# Nanobody substitutions against bleomycin resistance protein

This site on bleomycin resistance protein posed a problem of mixed chemistry. Aromatic rings and prolines lay among charged side chains and exposed backbone, so a binder had to cover greasy surface without stranding polar groups.

Target sequence: MATIQFHTVTPILRIFSIPKADEFYLDYLGFTTDWSHRFSPDLPLYRQVSRGGLVLHLSEHHGDGSPGVHVRVTMTGLEAFHAELEGKKYGYLRPGIEEGHAEGAREMAVMDPFGNRITFCEGGES

Starting nanobody sequence: DVQLQASGGGSVQAGGSLRLSCVASQNLSSDTFMGWYRQVPGSQRERVALIIDGFTDYAGSVEGRFTISRDNAKNSIYLQMNNLKPEDSAVYYCRALDGGDYWGQGTQVTVSS

The two are predicted to dock like this:
């Protein structure tokens, strides 16, 4: 009998411009492009980006998601990540660390150029 | 730095229509996310409509009644609001994401029964 095991979740975020996505995810957030895929040169791009244990898919495909998705990411080192982003200056974004929903939790939210929101969370209950 | 100026609000009876306009201070490409949001006192701003590169989406409460559109030549987006209801009363804000997160000053819409 096969054992059912779930391992990870990979959010698919809808994007509308490769140069803008590169500036935000690679240059600002420090992700690395793992691979990219197009069925042909004129068709939409689909790619995987990652940093440490966080893996995202970025898709130009119309059906792969709605703009305005909100992803929450648990992490350690939130203050160090905040300091890194402060040193980079992406447009006029100045994300701050705020108290999260659970006691002792802290979080920092960023918005990509397509309306996708990523909230990085540290601490609190689980 | 992008500046957004929203206009077109006003008072109208239920069932009426209004058209909001939002003008950006500089050319924004078609792949720039823009949207309309609204806020009543004491509540968070809620997204009403968005447009990016021809893709549009609407809050369920306004779908079929509101239409967002974009005129790149005028650096503007619009919100055509038809069949207005008293619950549509709010301050309406436009938003653009272009290397940053920019908001207009808002325009009041008041719908009386």
């Amino acid at each position: 009998m096969a054992t059912i095991q779930f391992h990870t979740v990979t959010p698919i975020l809808r994007i509308f411009s490769i140069p803008k996505a590169d500036e935000f995810y690679l240059d600002y957030l420090g992700f690395t492009t793992d691979w990219s895929h197009r069925f042909s040169p004129d068709l939409p791009l689909y790619r995987q980006v990652s940093r440490g244990g966080l893996v995202l898919h970025l898709s130009e495909h119309h059906g792969d998601g709605s703009p305005g998705v909100h992803v929450r990411v648990t992490m350690t080192g939130l203050e160090a990540f905040h300091a890194e982003l402060e040193g980079k200056k992406y447009g006029y974004l100045r994300p701050g660390i705020e108290e999260g929903h659970a006691e002792g939790a802290r979080e920092m939210a960023v918005m990509d150029p397509f309306g996708n929101r990523i909230t990085f969370c540290e601490g609190g209950e689980s | 730095d992008v500046q957004l100026q929203a206009s077109g609000g006003g008072s109208v009876q239920a069932g009426g229509s209004l058209r909001l306009s939002c003008v950006a201070s500089q050319n924004l490409s078609s792949d720039t996310f823009m949207g309309w949001y609204r806020q009543v006192p004491g509540s968070q701003r809620e997204r009403v409509a968005l447009i990016i590169d021809g893709f549009t989406d609407y809050a369920g409460s306004v779908e079929g009644r509101f239409t967002i559109s974009r005129d790149n030549a005028k650096n503007s987006i619009y919100l055509q609001m038809n069949n207005l209801k008293p619950e549509d009363s709010a301050v309406y804000y436009c938003r653009a994401l272009d290397g940053g997160d920019y908001w207009g000053q808002g325009t009041q819409v008041t719908v009386s029964s």

Numbering ran sequentially along each chain, not by an antibody scheme. The structures and binding outcomes were all predictions, with no affinity measurements behind them. Each mutant was made from the working design, the best so far, and compared with it. All substitutions were in the nanobody.

## Phe55 to Leu, Leu97 to Phe

The first mutant combined phenylalanine 55 to leucine with leucine 97 to phenylalanine, and predicted binding worsened sharply. In CDR2, Phe55 had rested against target Phe16, His62 and Pro67, while Leu97 in CDR3 had met target Met111 and Pro113. No reliable bound structure emerged, leaving the cause unresolved.

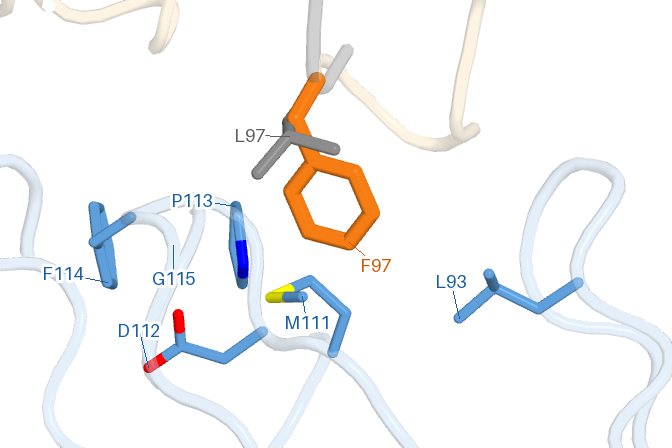
Leu97 to Phe, overlaid on the earlier pose near target Met111, Pro113 and Phe114, with the old side chain gray, the new one orange and target residues blue. Each close-up shows one of several predicted models, with close polar atoms joined by dashes; the text follows the consensus of the predictions, so the two can differ.

## Asp101 to Met, Tyr102 to Trp

With aspartate 101 to methionine and tyrosine 102 to tryptophan, modelled binding dropped steeply. The original CDR3 residues had only grazed target Leu93 and Tyr92, respectively. Such light contacts did not explain why the mutant could not be placed with confidence.

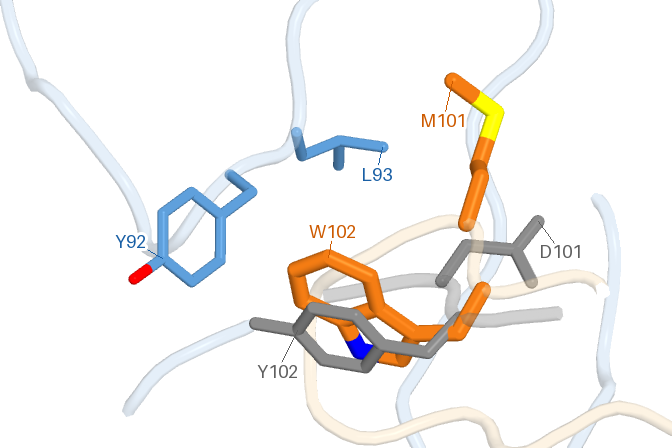
Asp101 to Met and Tyr102 to Trp beside target Tyr92 and Leu93.

## Gly99 to Lys

For predicted binding, glycine 99 to lysine was beneficial. This CDR3 glycine had offered a backbone hydrogen bond to target Tyr92. Lysine formed a salt bridge with target Glu23, hydrogen-bonded to the target backbone at Tyr90 and Leu93, and lay against Gly91 and Tyr92. Its long chain seemed suited to crossing the loop and delivering a positive charge to the glutamate. This became the working design.

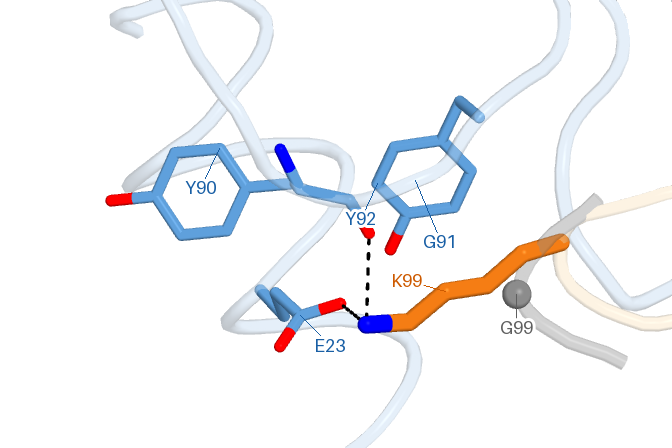
Gly99 to Lys with target Glu23, Tyr90, Gly91 and Tyr92.

## Phe33 to Leu, Ile52 to Asp, Gly100 to Leu

With phenylalanine 33 to leucine, isoleucine 52 to aspartate and glycine 100 to leucine, expected binding weakened greatly. Phe33 in CDR1 and Gly100 in CDR3 had made only glancing contacts, but Ile52 in CDR2 had covered target Phe16 and Phe114. Burying a carboxylate against those rings was a plausible cost, though no trustworthy pose was available to check.

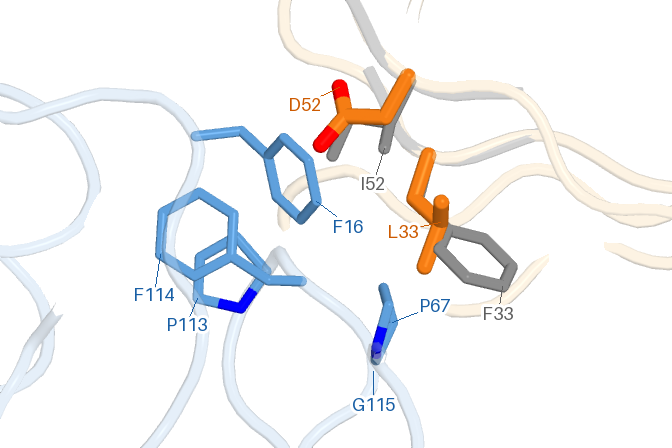
Phe33 to Leu and Ile52 to Asp, overlaid on the earlier pose near target Phe16, Pro67 and Phe114.

## Phe33 to Trp, Asp98 to Thr, Lys99 to Pro

The computed effect of phenylalanine 33 to tryptophan, aspartate 98 to threonine and lysine 99 to proline was strongly negative. No dependable complex formed. The mutant gave up two salt bridges, from Asp98 to target Lys20 and from Lys99 to target Glu23. Proline also lacked a backbone hydrogen bond donor, and tryptophan added bulk, so any of the three could have contributed.

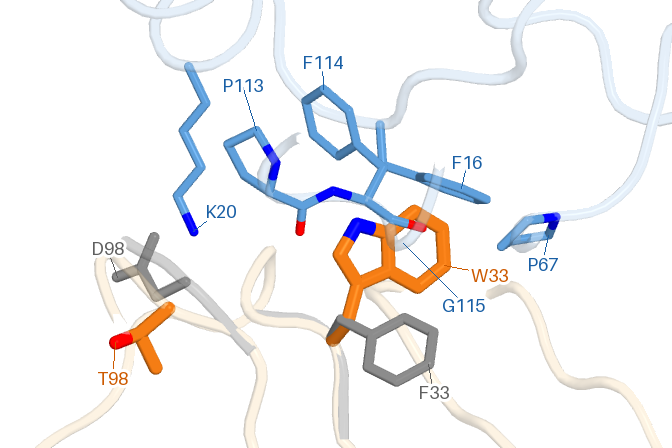
Phe33 to Trp and Asp98 to Thr, overlaid on the earlier pose near target Phe16, Lys20 and Phe114.

## Arg95 to Tyr

For the arginine 95 to tyrosine mutant, predicted affinity fell. Both side chains, at the base of CDR3, only brushed target Met111. Elsewhere, nanobody Phe55 lost contact with target His62, suggesting an indirect effect on how the binder sat.

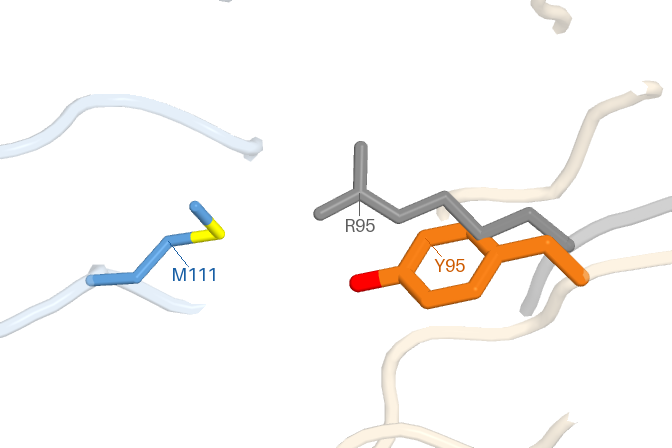
Arg95 to Tyr beside target Met111.

## Thr32 to Val, Lys99 to Gly

Threonine 32 to valine came with lysine 99 to glycine, and predicted binding worsened greatly. Thr32 in CDR1 had lightly touched target Lys20, and glycine could not reach target Glu23 as lysine had. The mutant had no credible pose, although the starting design had one with Gly99, so valine may have added to the loss.

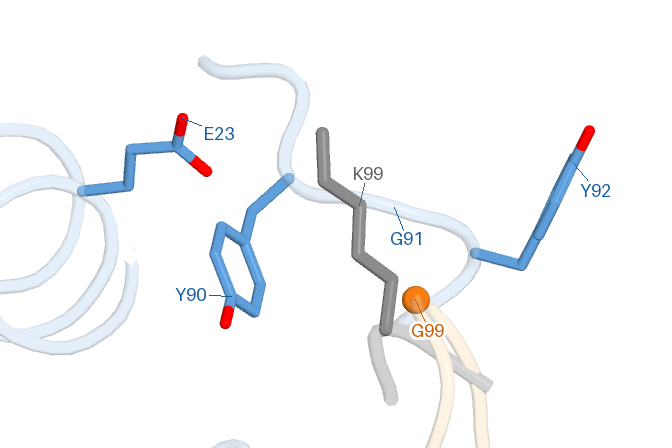
Lys99 to Gly with target Glu23, Tyr90, Gly91 and Tyr92.

## Phe33 to Leu, Ile52 to Tyr, Phe55 to Thr

Phenylalanine 33 to leucine, isoleucine 52 to tyrosine and phenylalanine 55 to threonine were tried together, and modelled binding rose. Leu33 nestled against target Phe16 and Phe114, where Phe33 had only skimmed the surface. Tyr52 kept target Phe16 and traded Phe114 for Ser17, while Thr55 retained only Phe16. Nanobody Leu97 also gained target Phe114. Redistributing bulk apparently improved the fit around the two rings, and all three substitutions entered the working design.

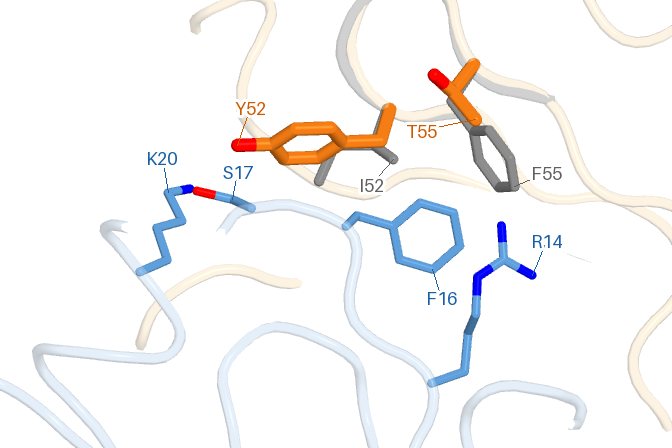
Phe55 to Thr and Ile52 to Tyr near target Arg14, Phe16, Ser17 and Lys20, with the old binder overlaid on the new pose.

## Leu97 to Ile

For computed binding, leucine 97 to isoleucine was neutral. Isoleucine kept target Pro113 and Phe114 and exchanged Met111 for Gly115, apparently an even hydrophobic trade. The working design retained leucine.

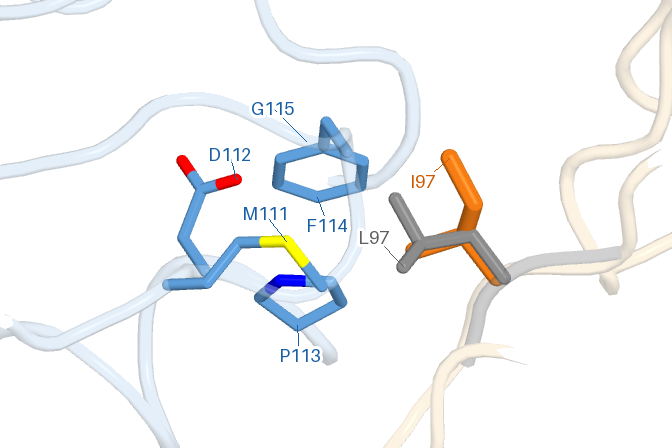
Leu97 to Ile against target Met111 through Gly115.

## Leu28 to Phe, Leu97 to Ile

With leucine 28 to phenylalanine and leucine 97 to isoleucine, predicted binding held steady. Neither residue at CDR1 position 28 made lasting contact, and Ile97 repeated its exchange. Nanobody Lys99 regained its backbone bond to target Leu93, but the mutant was not kept.

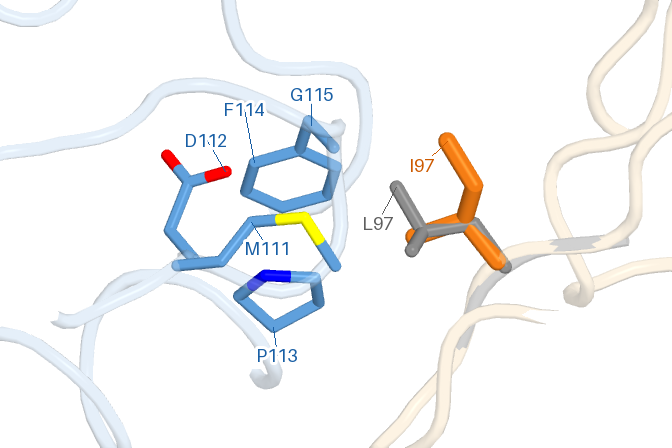
Leu97 to Ile in the double mutant, against target Met111 through Gly115.

## Tyr52 to Ile, Lys99 to Ser

The modelled effect of tyrosine 52 to isoleucine and lysine 99 to serine was strongly negative. Ile52 returned from target Ser17 to Phe114 while keeping Phe16. Ser99 touched target Gly91 and bonded to the Leu93 backbone, but lost Glu23, Tyr90 and Tyr92. Its short, neutral side chain probably accounted for part of the decline.

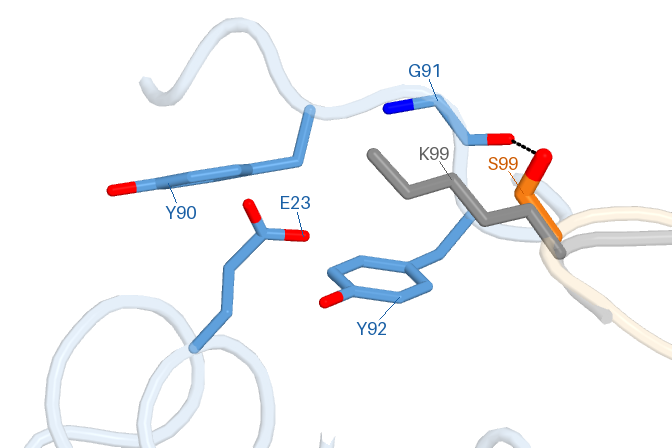
Lys99 to Ser with target Glu23, Tyr90, Gly91 and Tyr92.

## Thr32 to Ser, Leu97 to Ile, Asp98 to Tyr

For the mutant with threonine 32 to serine, leucine 97 to isoleucine and aspartate 98 to tyrosine, expected affinity fell. Ser32 and Tyr98 lost their predecessors' light contact with target Lys20, and Ile97 held only target Met111. Nanobody Asp31 lost its hydrogen bond to target Lys20, and Lys99 its bonds to target Glu23 and Tyr90. Isoleucine alone had been neutral, which pointed to the other substitutions or the combination.

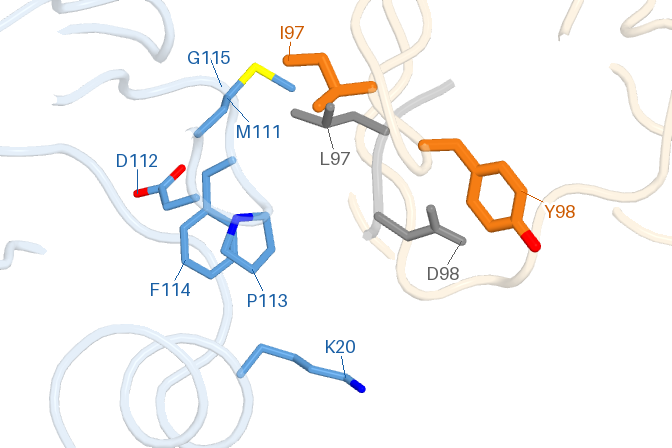
Leu97 to Ile and Asp98 to Tyr near target Lys20, Met111, Pro113 and Phe114.

## Asp31 to Gln

Aspartate 31 to glutamine stood alone, and predicted binding worsened sharply. This CDR1 aspartate had held target Lys20 through a salt bridge and a backbone hydrogen bond. The neutral, longer glutamine yielded no reliable complex, suggesting that the charge or compact shape of aspartate mattered.

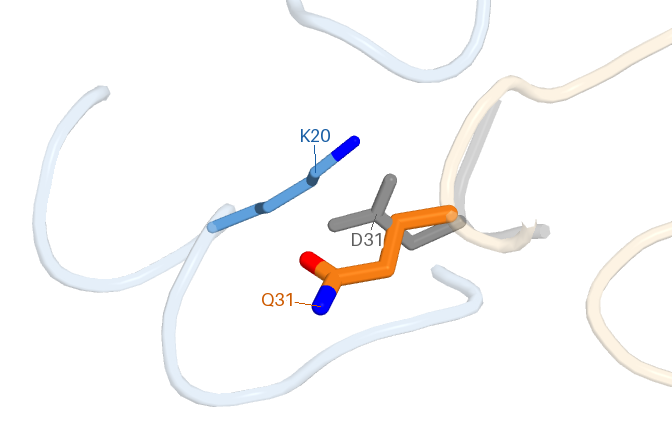
Asp31 to Gln, overlaid on the earlier pose beside target Lys20.

## Asp57 to Gly, Leu97 to Ile, Gly100 to Lys

Aspartate 57 to glycine, leucine 97 to isoleucine and glycine 100 to lysine were tried together, and modelled binding dropped steeply. Asp57 in CDR2 had paired with target Arg14, whereas Gly100 had no stable partner. With no convincing pose, the lost salt bridge could not be separated from the added lysine.

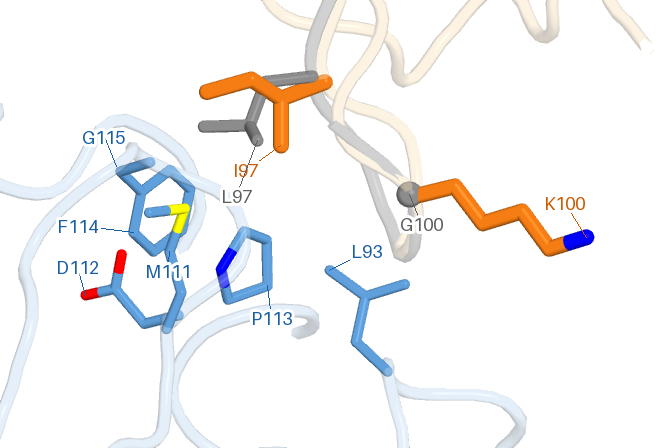
Leu97 to Ile and Gly100 to Lys, overlaid on the earlier pose near target Leu93, Met111 and Phe114.

## Leu33 to Phe

For predicted binding, leucine 33 to phenylalanine was detrimental. The ring kept target Phe16 and Phe114 and added Pro67, and other nanobody residues gained contacts too, so the contacts did not explain the decline. This reversal did isolate leucine as the better choice alongside Tyr52 and Thr55, perhaps because it fitted with less strain.

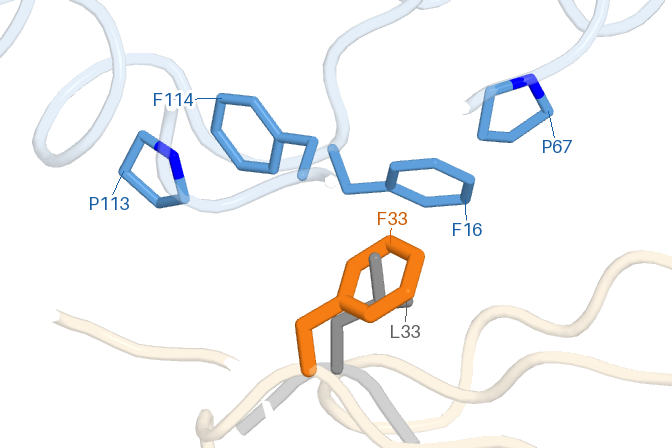
Leu33 to Phe among target Phe16, Pro67, Pro113 and Phe114.

## Leu33 to Phe, Tyr52 to Ile, Lys99 to Gly

With leucine 33 to phenylalanine, tyrosine 52 to isoleucine and lysine 99 to glycine, computed binding weakened greatly. Phe33 lost target Phe16, Ile52 traded target Ser17 for Phe114, and Gly99 made only a backbone bond to target Leu93. Nanobody Leu50 picked up target Phe16, but Thr55 lost it and Leu97 left target Pro113. Both hydrophobic fit and charge pairing seemed to suffer.

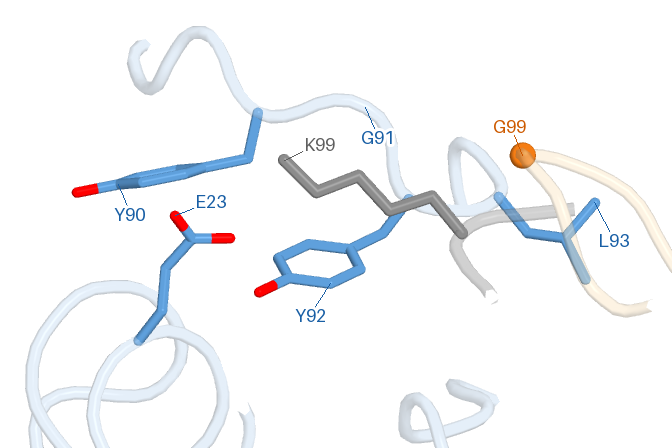
Lys99 to Gly with target Glu23 and Tyr90 through Leu93.

## Leu33 to His, Arg95 to Ile

The predicted effect of leucine 33 to histidine and arginine 95 to isoleucine was strongly negative, and the mutant found no dependable pose. Polar histidine may have suited target Phe16 and Phe114 poorly. However, replacing Arg95 had already been costly despite its faint contact with target Met111.

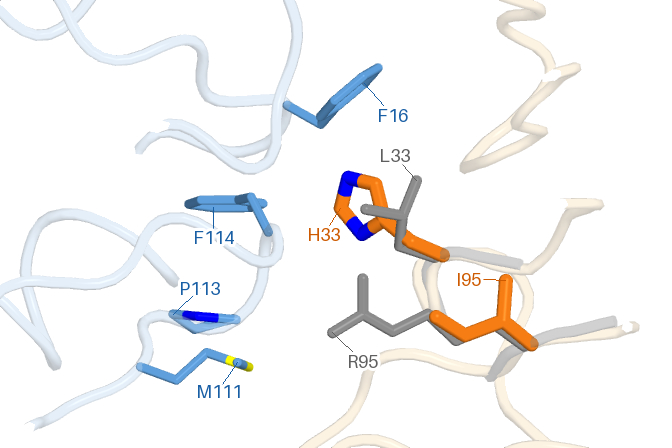
Leu33 to His and Arg95 to Ile, overlaid on the earlier pose near target Phe16, Met111 and Phe114.

## Ser29 to Gly, Leu97 to Val

For the mutant with serine 29 to glycine and leucine 97 to valine, predicted affinity rose. CDR1 position 29 made no lasting contact before or after, and Val97 kept target Pro113 and Phe114 while releasing Met111. A more compact side chain or a more flexible CDR1 could have helped, but the contacts did not settle it. Both substitutions were kept.

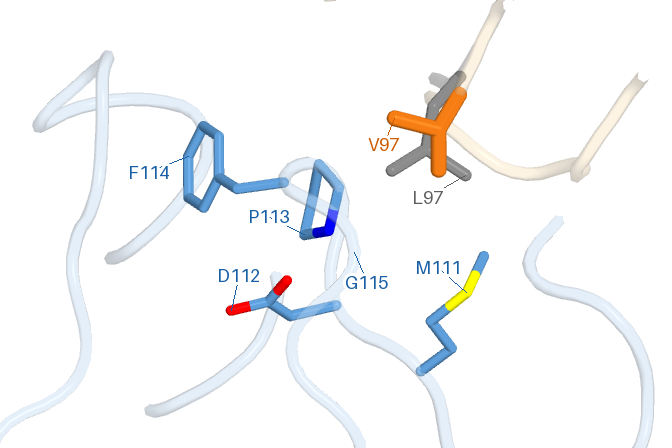
Leu97 to Val beside target Met111 through Gly115.

## What the predictions favored

That mutant was the best overall, differing from the start by Gly29, Leu33, Tyr52, Thr55, Val97 and Lys99. It was predicted to bind far better than the starting nanobody, with moderate confidence in the modelled interface.

Final sequence: DVQLQASGGGSVQAGGSLRLSCVASQNLGSDTLMGWYRQVPGSQRERVALIYDGTTDYAGSVEGRFTISRDNAKNSIYLQMNNLKPEDSAVYYCRAVDKGDYWGQGTQVTVSS

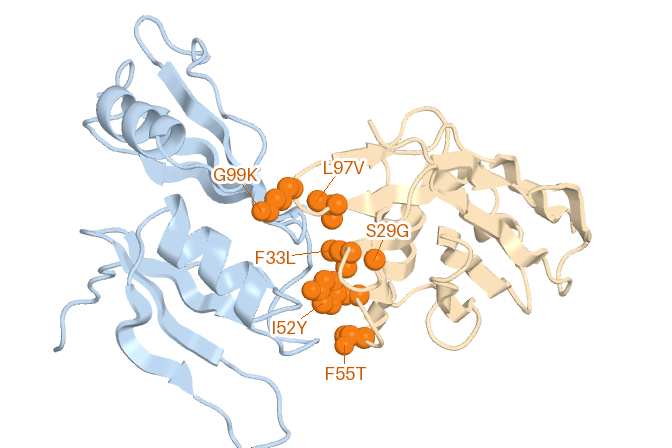
The final complex, with the target pale blue, the nanobody pale orange and side chains that differ from the start as orange spheres.

The predictions favored a closely fitted hydrophobic center. Nanobody Leu33, Tyr52 and Thr55 surrounded target Phe16, with Tyr52 also hydrogen-bonding to target Ser17. An aliphatic residue at 97, finally valine, covered target Pro113 and Phe114, while nanobody Arg47 and Leu50 met target Pro67.

Around that center, they favored complementary charges: a long, positive Lys99 for target Glu23 and the Tyr90 loop, Asp57 for target Arg14, and Asp31 and Asp98 near target Lys20. In the final model, Asp98 supplied that salt bridge and Asp31 a backbone hydrogen bond.

The clearest substitutions to avoid were glutamine at 31, phenylalanine at 33 and tyrosine at 95, each predicted to weaken binding on its own. Combined mutants also argued, less directly, against replacing Lys99, removing the interface aspartates, or placing aspartate at 52 or histidine at 33 against the target's aromatic rings.